# Editing a minibinder against an EthD family reductase

The target is an EthD family reductase from Actinomycetes.

Target sequence: MPKIIAMFKFRDDKPYEECREHWKTVHSEVVTRSLPECRRYIQNVGVRVRSKAWEYDGVAELWFDDMDAIRRSFEGSRADELRADELNFADMSSSTWMIVNENEVFPGPGTAGTSA

Starting binder: SEGEEKLREFEREAEEAFASGNDLDALAEALYKAKKSLLAIYGQKPEFRPLLVRLNRHENAAAFGKPSGDKMKKMIEEIRELIRELREKIAKQ

Predicted structure:
């Protein structure tokens, strides 16, 4: 159950809200159609905290079934549109990433059930 | 220019990896360094976007892929062509 964690800054030649909106809407559609083997995709943005300057603007989490799914997703042209679209909102020279295995210490809150 | 220097460094490192029996670890490292440095210089220039996308694809192929035989030979040819195209476009800056 590998997960890609990717971290990046938004472009500094565009307003923050423009980059955030592009990532949330346009890029999310690009990821969805480009990575059919991605099982879960979460976009995280920093929460403003006084006296904190976060090193990154966005943190993406992408789950895959195994390393072969990651390889198939990124080794060829399947991700070309995704890589091109990143340059519309992100300074990818600032990006870093890692492939991780989760250790779930306890489950998080589930999907909200239908309560009466 | 800085871009020309980074491209020459990449070409040298890639060709050394090819000469070392197609050392994929060395090639992936060379591609990663070139991707980061060229993105820093040209990442916000639209005319470079198709070349930067191709560079990123080769970096992922070297890092995650299992190129061998004819696929590896084709990848080498494509990287060399990418270097020629980058050199030409950078020279026009």
């Amino acid at each position: 159950m590998p997960k890609i964690i990717a971290m990046f800054k938004f472009r500094d030649d565009k307003p923050y809200e423009e980059c955030r909106e592009h990532w949330k809407t346009v890029h999310s559609e690009v990821v969805t159609r480009s990575l059919p083997e991605c099982r879960r995709y979460i976009q995280n943005v920093g929460v403003r905290v006084r006296s904190k300057a976060w090193e990154y603007d966005g943190v993406a989490e992408l789950w895959f079934d195994d390393m072969d799914a990651i390889r198939r997703s990124f080794e060829g042209s399947r991700a070309d549109e995704l890589r091109a679209d990143e340059l519309n909102f992100a300074d990818m020279s600032s990006s870093t990433w890692m492939i991780v295995n989760e250790n779930e210490v306890f489950p998080g809150p589930g999907t909200a059930g239908t309560s009466a | 220019s800085e871009g020309e220097e980074k491209l020459r460094e990449f070409e040298r490192e890639a060709e050394e990896a090819f000469a070392s029996g197609n050392d994929l670890d060395a090639l992936a490292e060379a591609l990663y360094k070139a991707k980061k440095s060229l993105l820093a210089i040209y990442g916000q220039k639209p005319e470079f976007r198709p070349l930067l996308v191709r560079l990123n694809r080769h970096e992922n192929a070297a890092a995650f892929g299992k190129p061998s035989g004819d696929k590896m030979k084709k990848m080498i040819e494509e990287i060399r062509e990418l270097i020629r195209e980058l050199r030409e476009k950078i020279a026009k800056q």

All structures and binding outcomes here were predicted by computer, and none was measured in an experiment.

## Trial 1: G43Y and N60L

The starting design served as the first reference. Its Gly43, in a loop, only grazed the target's Leu87, while Asn60 in helix 3 rested against the target's Phe74. With both changes, the binder was predicted to bind more weakly.

Leu60 kept the Phe74 contact. Tyr43 reached the target's Arg11 and Asp91, and the binder's Gln44 shifted from Arg11 toward Asp12 and Asp13. Replacing a flexible glycine with a large ring may have disturbed the loop.

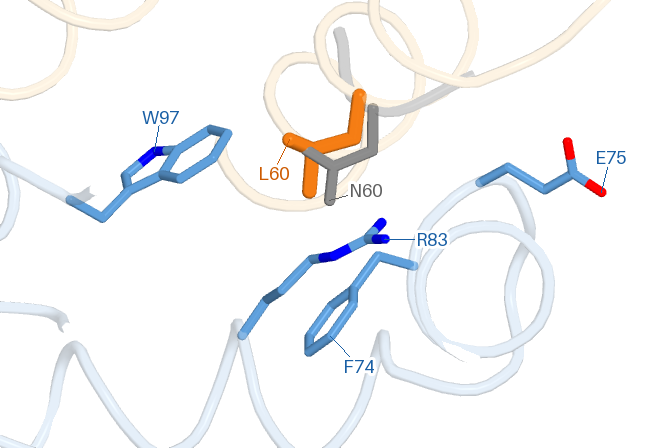
N60L near the target's Phe74, with the old side chain in gray, the new one in orange and target residues in blue. Each close-up shows one of several predicted models, with close polar atoms joined by dashes; some don't hold up in repeat predictions, and the text doesn't count them.

## Trial 2: A40Q and Q44N

Ala40, in helix 2, brushed the target's Ser93, and Gln44 in the following loop leaned on the target's Arg11. The pair was predicted to be harmless, though no improvement.

Asn44 stayed against Arg11 and added a hydrogen bond to it, while Gln40 hardly engaged Ser93. Trading one neutral amide for another at 44 apparently mattered little.

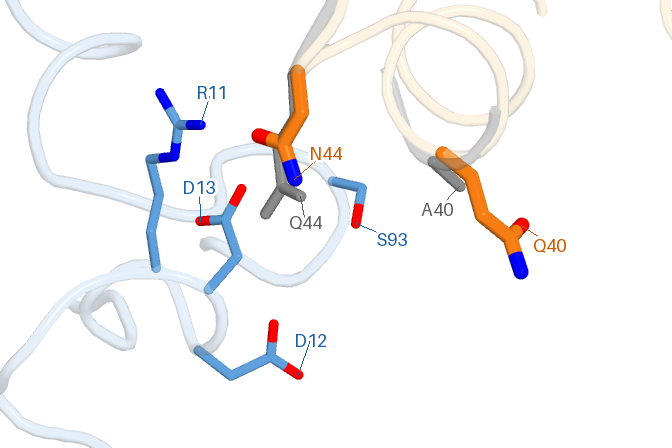
Q44N and A40Q with the target's Arg11, Asp12, Asp13 and Ser93.

## Trial 3: F64M and K66D

Phe64, at the end of helix 3, lay against the target's Arg71, Phe74, Trp97 and Ile99. Lys66, in the next loop, sat near the like-charged Arg71. Predicted binding stayed about the same.

Met64 touched only Trp97, and Asp66 found no lasting partner. Relief from charge repulsion may have offset the lost packing, or neither may have counted for much.

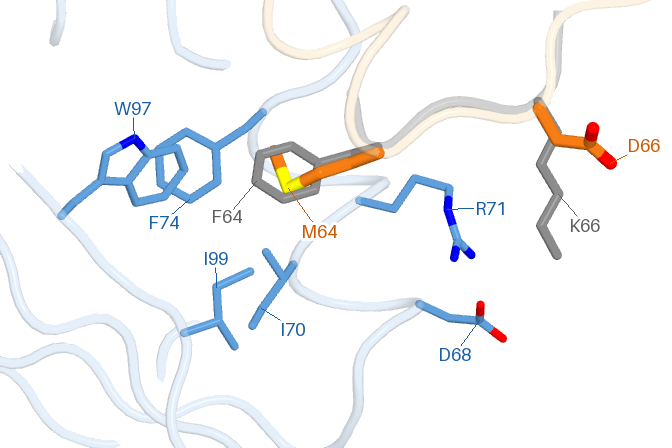
F64M and K66D beside the target's Arg71, Phe74, Trp97 and Ile99.

## Trial 4: Q44M and R49K

Gln44 touched the target's Arg11. Arg49, in helix 3, was also near that positive charge, lay along the target's Ala84 and Leu87, and hydrogen-bonded to Asn88 and the Leu87 backbone. The modelled interface neither improved nor deteriorated.

Met44 contacted Arg11 and Asp91. Lys49 preserved the packing and the Asn88 bond, so lysine seemed an adequate substitute in this setting.

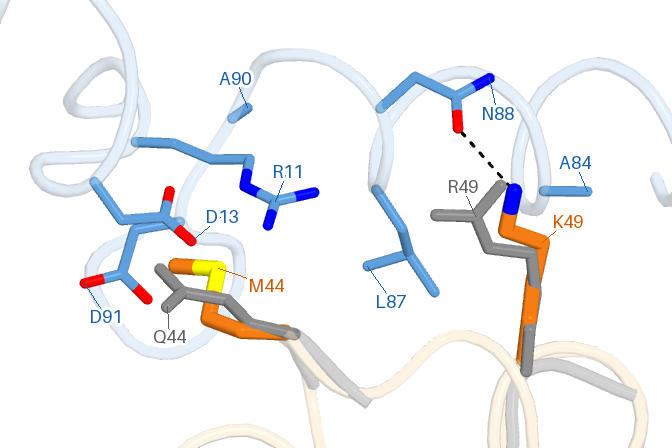
R49K and Q44M among the target's Arg11, Ala84, Leu87, Asn88 and Asp91.

## Trial 5: Q44R and A63V

Gln44 again began against the target's Arg11, while Ala63 in helix 3 had no regular contact with the target. This design was predicted to bind more tightly and became the reference.

Arg44 formed salt bridges with the target's Asp12 and Asp13, and the binder's Leu39 picked up a contact with Leu87. Two acidic partners probably outweighed the repulsion from Arg11. Val63 stayed out of contact, although an indirect contribution could not be excluded.

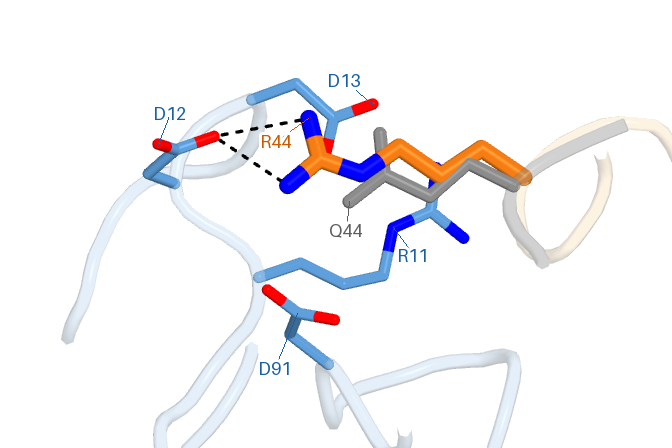
Q44R beside the target's Arg11, Asp12 and Asp13.

## Trial 6: L39S and P67I

In the new reference, Leu39 in helix 2 nestled against the target's Leu87, Met92 and Ser93. Pro67, in a loop, made no consistent contact. Together the changes were predicted to impair binding.

Ser39 reached only Met92, and Ile67 remained off the interface. A small polar side chain probably covered this largely hydrophobic patch poorly, though losing the proline could also have mattered.

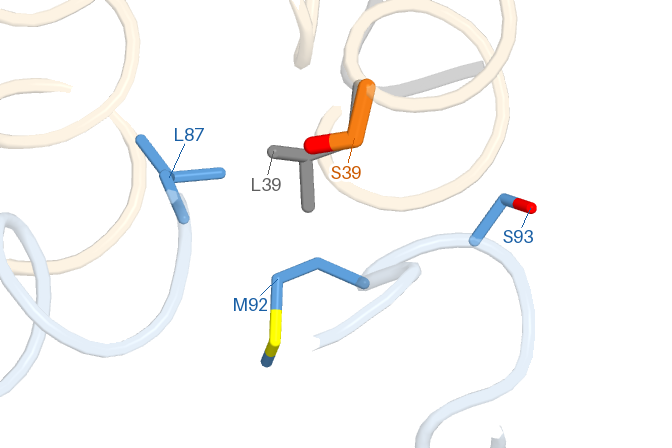
L39S facing the target's Leu87, Met92 and Ser93.

## Trial 7: L39S and S68F

The same replacement of Leu39, which touched the target's Leu87, Met92 and Ser93, was paired with a change at Ser68, a loop residue without a target partner. The binder was predicted to bind worse.

Ser39 again held only Met92, and Phe68 gained nothing lasting. Two similar results with different companion changes pointed to the missing leucine as the likely cause.

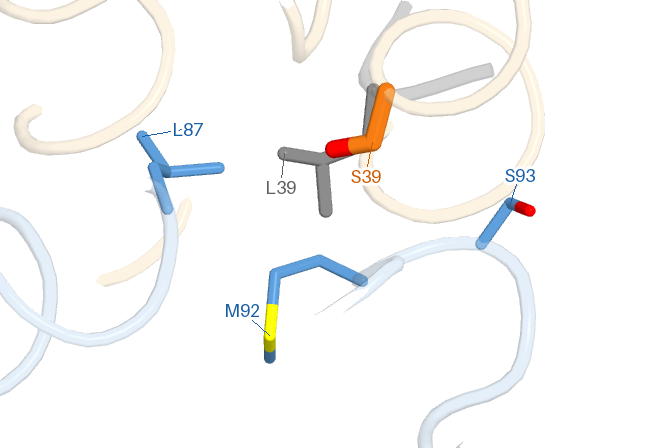
L39S with the target's Leu87, Met92 and Ser93.

## Trial 8: R49Q and N60D

Arg49 lay on the target's Ala84 and Leu87 and bonded to Asn88. Asn60 touched the target's Phe74 and hydrogen-bonded to its backbone. Predicted binding was essentially unchanged.

Gln49 retained the packing and bonded to the Ala84 backbone instead. Asp60 stayed on Phe74 and formed a salt bridge with the target's Arg83, but the binder's Arg44 lost its bridge to Asp13. The gains and losses may have balanced.

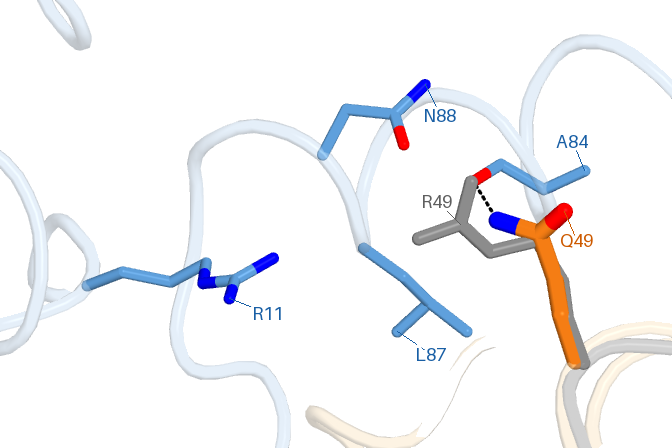
R49Q near the target's Ala84, Leu87 and Asn88.

## Trial 9: R44Q and G65E

Arg44 bridged to the target's Asp12 and Asp13, and Gly65, just past helix 3, skimmed the target's Arg71 and Glu75. The modelled interface deteriorated sharply.

Gln44 kept a hydrogen bond to Asp12 but could form no salt bridges. Glu65 bonded to the target's Gly76 backbone yet pressed against Glu75, another acid, and the binder's Asn60 lost its packing on Phe74. Undoing the arginine and crowding the glycine site probably both contributed.

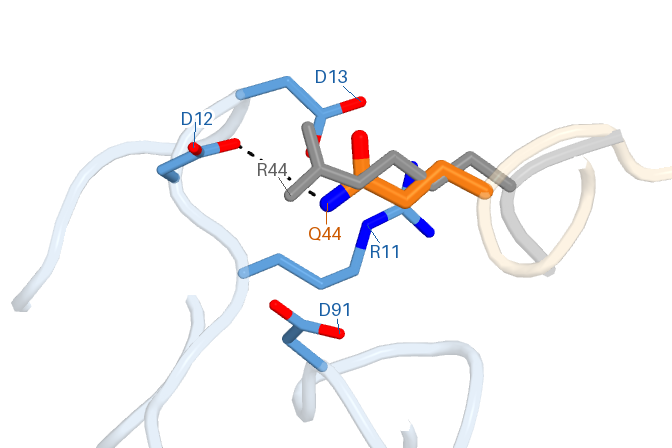
R44Q next to the target's Arg11, Asp12 and Asp13.

## Trial 10: N60I and F64V

Asn60 contacted the target's Phe74, while Phe64 now spanned the target's Ile70, Arg71, Phe74, Trp97 and Ile99. These changes made no clear difference to predicted binding.

Ile60 kept the packing without the backbone hydrogen bond. Val64 touched only Arg71, and the binder's Glu59 picked up Trp97. As with methionine earlier, the aromatic ring at 64 appeared dispensable.

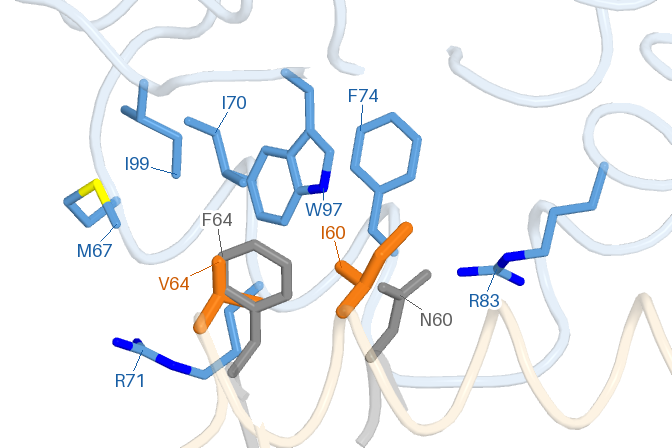
F64V and N60I near the target's Ile70, Arg71, Phe74 and Trp97.

## Trial 11: F64L and M75Y

Phe64 covered the patch from the target's Ile70 to Trp97 and Ile99, whereas the binder's Met75, in helix 4, had no steady partner on the target. The combination was predicted to bind better and took over as the reference.

Leu64 touched just Ile70 and Arg71, and Tyr75 stayed off the interface. The contacts did not explain the gain. Leucine may have fitted more comfortably, or tyrosine may have steadied the binder's fold, but neither change was tested alone.

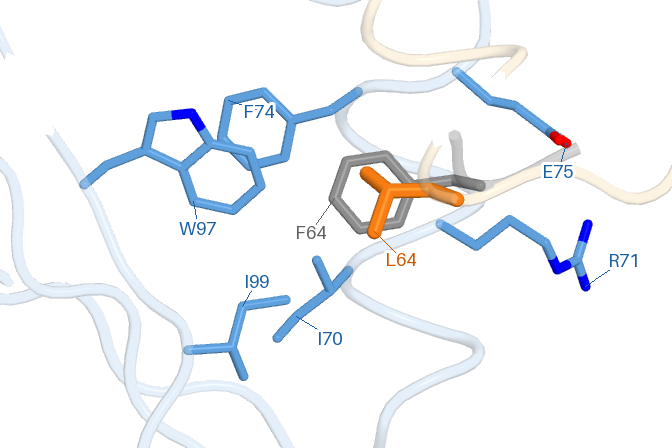
F64L beside the target's Ile70, Arg71, Phe74 and Trp97.

## Trial 12: K36R and L39I

Lys36, in helix 2, hydrogen-bonded to the backbone of the target's Ser93 and Ser95. Leu39 rested on the target's Met92 and Ser93. The binder was predicted to bind about as well as the reference.

Arg36 kept the Ser95 bond and lay against Ser93 and Ser94. Ile39 held both earlier contacts and reached Leu87. Each replacement preserved the original chemistry, which probably explained the tolerance.

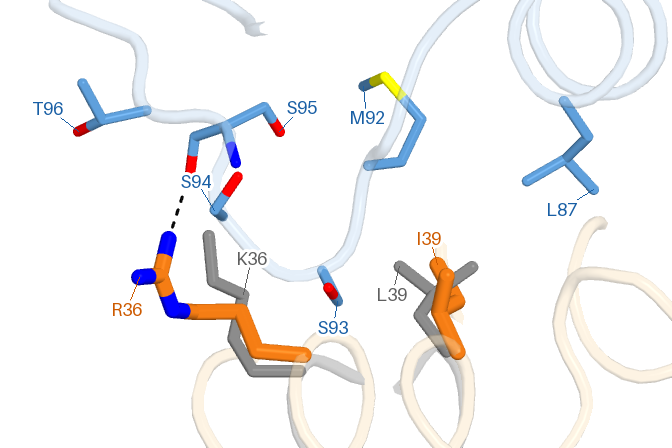
K36R and L39I along the target's Leu87, Met92, Ser93, Ser94 and Ser95.

## Trial 13: L39K and R49K

Leu39 sat on the target's Met92 and Ser93, and Arg49 engaged the target's Ala84, Leu87 and Asn88. Predicted binding became much weaker.

The binder adopted a different pose, with Lys39 on Ser94 and Lys49 forming salt bridges to the target's Asp12 and Asp91. Since R49K had been tolerated earlier, the likelier culprit was the charge placed at hydrophobic position 39.

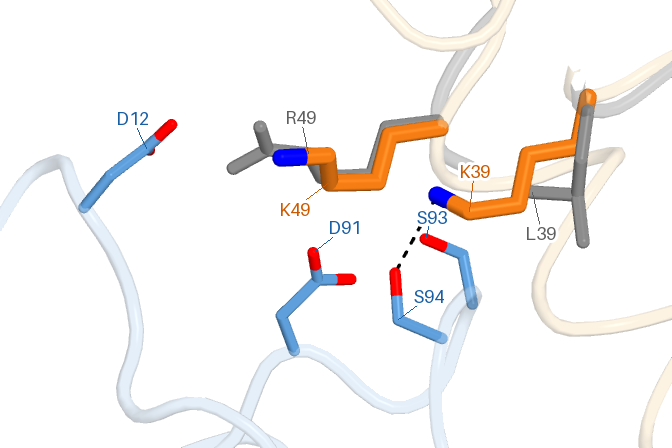
R49K and L39K near the target's Asp12, Asp91 and Ser94, with the old binder laid onto the new pose.

## Trial 14: V53D and A61G

Both positions were in helix 3. Val53 fitted against the target's Asp80, Arg83 and Ala84, and Ala61 lightly touched the target's Glu75. The pair was predicted to be very harmful.

Asp53 retained only Ala84, Gly61 remained marginal, and the binder's Arg49 and Arg57 each lost some packing. A carboxylate near Asp80 was probably repelled, and glycine may also have loosened the helix.

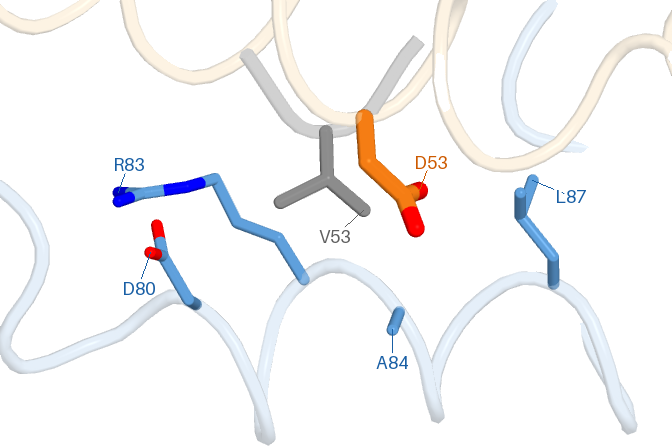
V53D facing the target's Asp80, Arg83 and Ala84.

## Trial 15: R44K and L52Y

Arg44 paired with both Asp12 and Asp13 on the target, while Leu52 in helix 3 had no persistent contact. The resulting binder was predicted to bind more weakly.

Lys44 bridged only to Asp12. Tyr52 gained contacts with the target's Arg83, Leu87 and Met92 and a hydrogen bond to Glu86, so extra contacts did not guarantee a gain. Arginine's broad charged group may have suited two acids better, or the tyrosine may have crowded the interface.

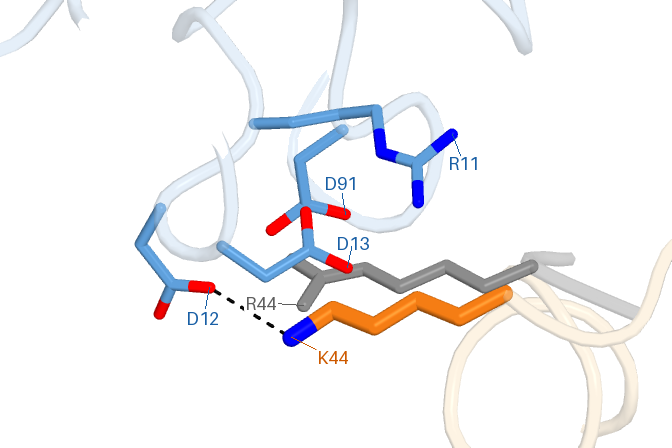
R44K beside the target's Asp12 and Asp13.

## Trial 16: R49L and R57H

Arg49 lay across the target's Ala84 and Leu87 and bonded to Asn88. Arg57, further along helix 3, ran past the target's Gly76 and Ser77 and formed a salt bridge with Asp80. The changes were predicted to impair binding severely.

Leu49 kept its packing but could not hydrogen-bond. His57 touched Gly76 and bonded to the Glu75 backbone, leaving Asp80 behind. Shorter and mostly neutral, histidine was probably a poor substitute in that ion pair.

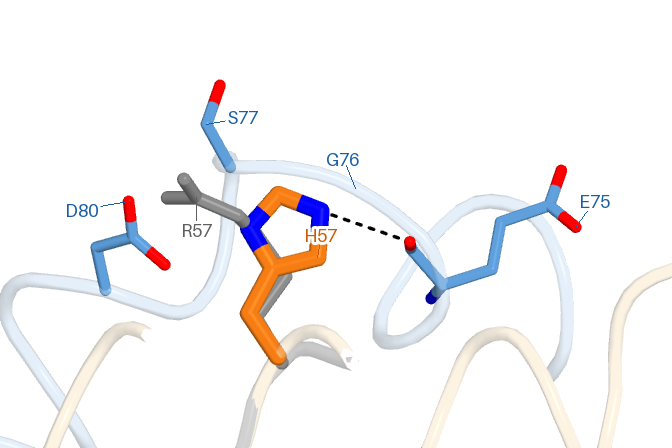
R57H with the target's Glu75, Gly76, Ser77 and Asp80.

## Trial 17: K36Q and A40T

Lys36 bonded to the target's backbone at Ser93 and Ser95, and Ala40 just reached Ser93. The modelled interface held roughly steady.

Gln36 maintained the Ser93 bond, while Thr40 stayed peripheral. A hydrogen-bond donor seemed sufficient at 36, even without a positive charge.

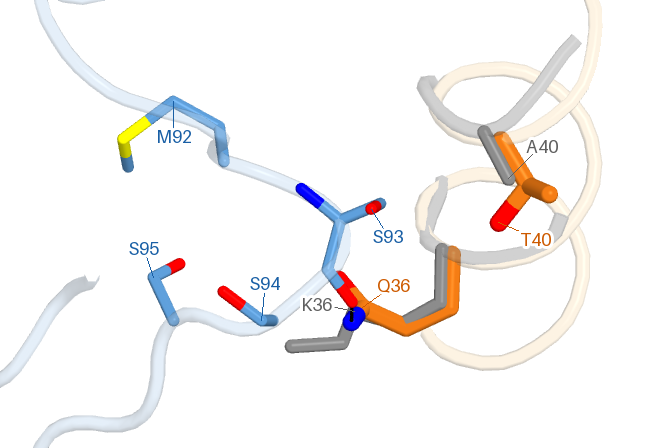
K36Q and A40T near the target's Ser93 and Ser95.

## Trial 18: L39S and R57H

Leu39 contacted the target's Met92 and Ser93, and Arg57 held the salt bridge to the target's Asp80. This design was predicted to bind far worse.

Ser39 touched only Met92. His57 settled against Gly76 and Arg83, again without the bridge. The drop exceeded those of the earlier L39S designs, supporting the inference that Arg57 mattered in its own right.

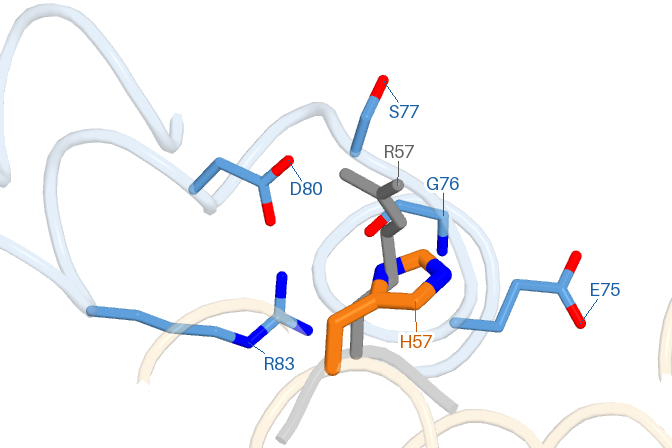
R57H among the target's Gly76, Asp80 and Arg83.

## Trial 19: R49Q and G65A

Arg49 contacted the target's Ala84, Leu87 and Asn88, while Gly65 made only glancing contact with the target's Arg71 and Glu75. The modelled interface deteriorated.

Gln49 engaged Ala84 but lost Leu87 and Asn88, and Ala65 pressed on Glu75. R49Q had been tolerated in an earlier design, whereas both replacements of Gly65 accompanied losses. That suggested a need for glycine's small size or backbone flexibility here.

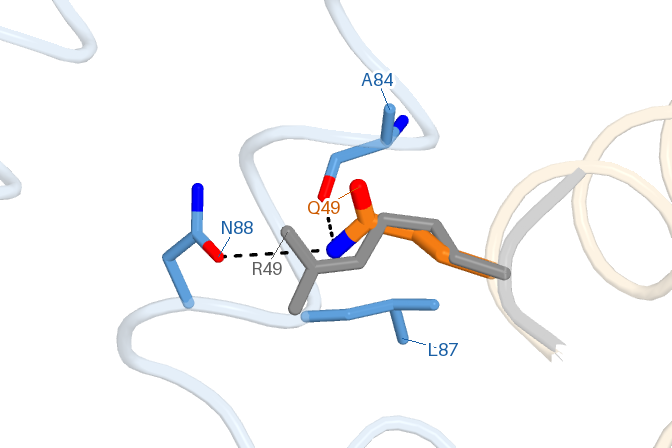
R49Q alongside the target's Ala84, Leu87 and Asn88.

## The best design

The best design came from trial 11 and carried Q44R, A63V, F64L and M75Y. It was predicted to bind better than the starting binder, with a confidently modelled interface.

Final binder: SEGEEKLREFEREAEEAFASGNDLDALAEALYKAKKSLLAIYGRKPEFRPLLVRLNRHENAAVLGKPSGDKMKKYIEEIRELIRELREKIAKQ

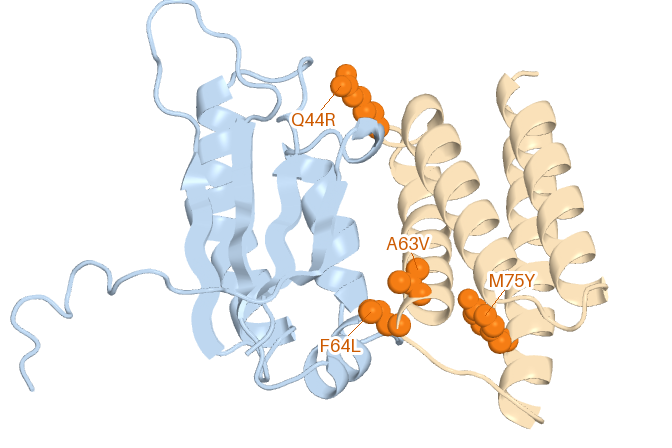
The whole final complex, with the target in pale blue, the binder in pale orange and side chains that differ from the start as orange spheres.

## What this target wants from a binder

The predictions favored two arginines facing acidic target residues: binder Arg44 against Asp12 and Asp13, and binder Arg57 against Asp80. They also favored a branched hydrophobic side chain, leucine or isoleucine, at binder position 39 beside the target's Met92, and keeping Val53 against the target's Asp80, Arg83 and Ala84. Because changes came in pairs, these assignments remained inferences.

Other binder positions were more forgiving. Lysine, arginine or glutamine at 36 could bond to the target's backbone around Ser93 to Ser95. Position 49 could accept lysine or glutamine in some designs, where it kept its packing on Ala84 and Leu87 along with a hydrogen bond. Position 60 tolerated polar or hydrophobic residues against the target's Phe74. Position 64 needed no aromatic ring, and the best design had leucine there, against the target's Ile70 and Arg71.

The predictions argued against serine or lysine at binder position 39, an acid at 53, histidine at 57 and replacing Gly65. More tentatively, they disfavored tyrosine at 43 or 52, where new contacts came with weaker predicted binding.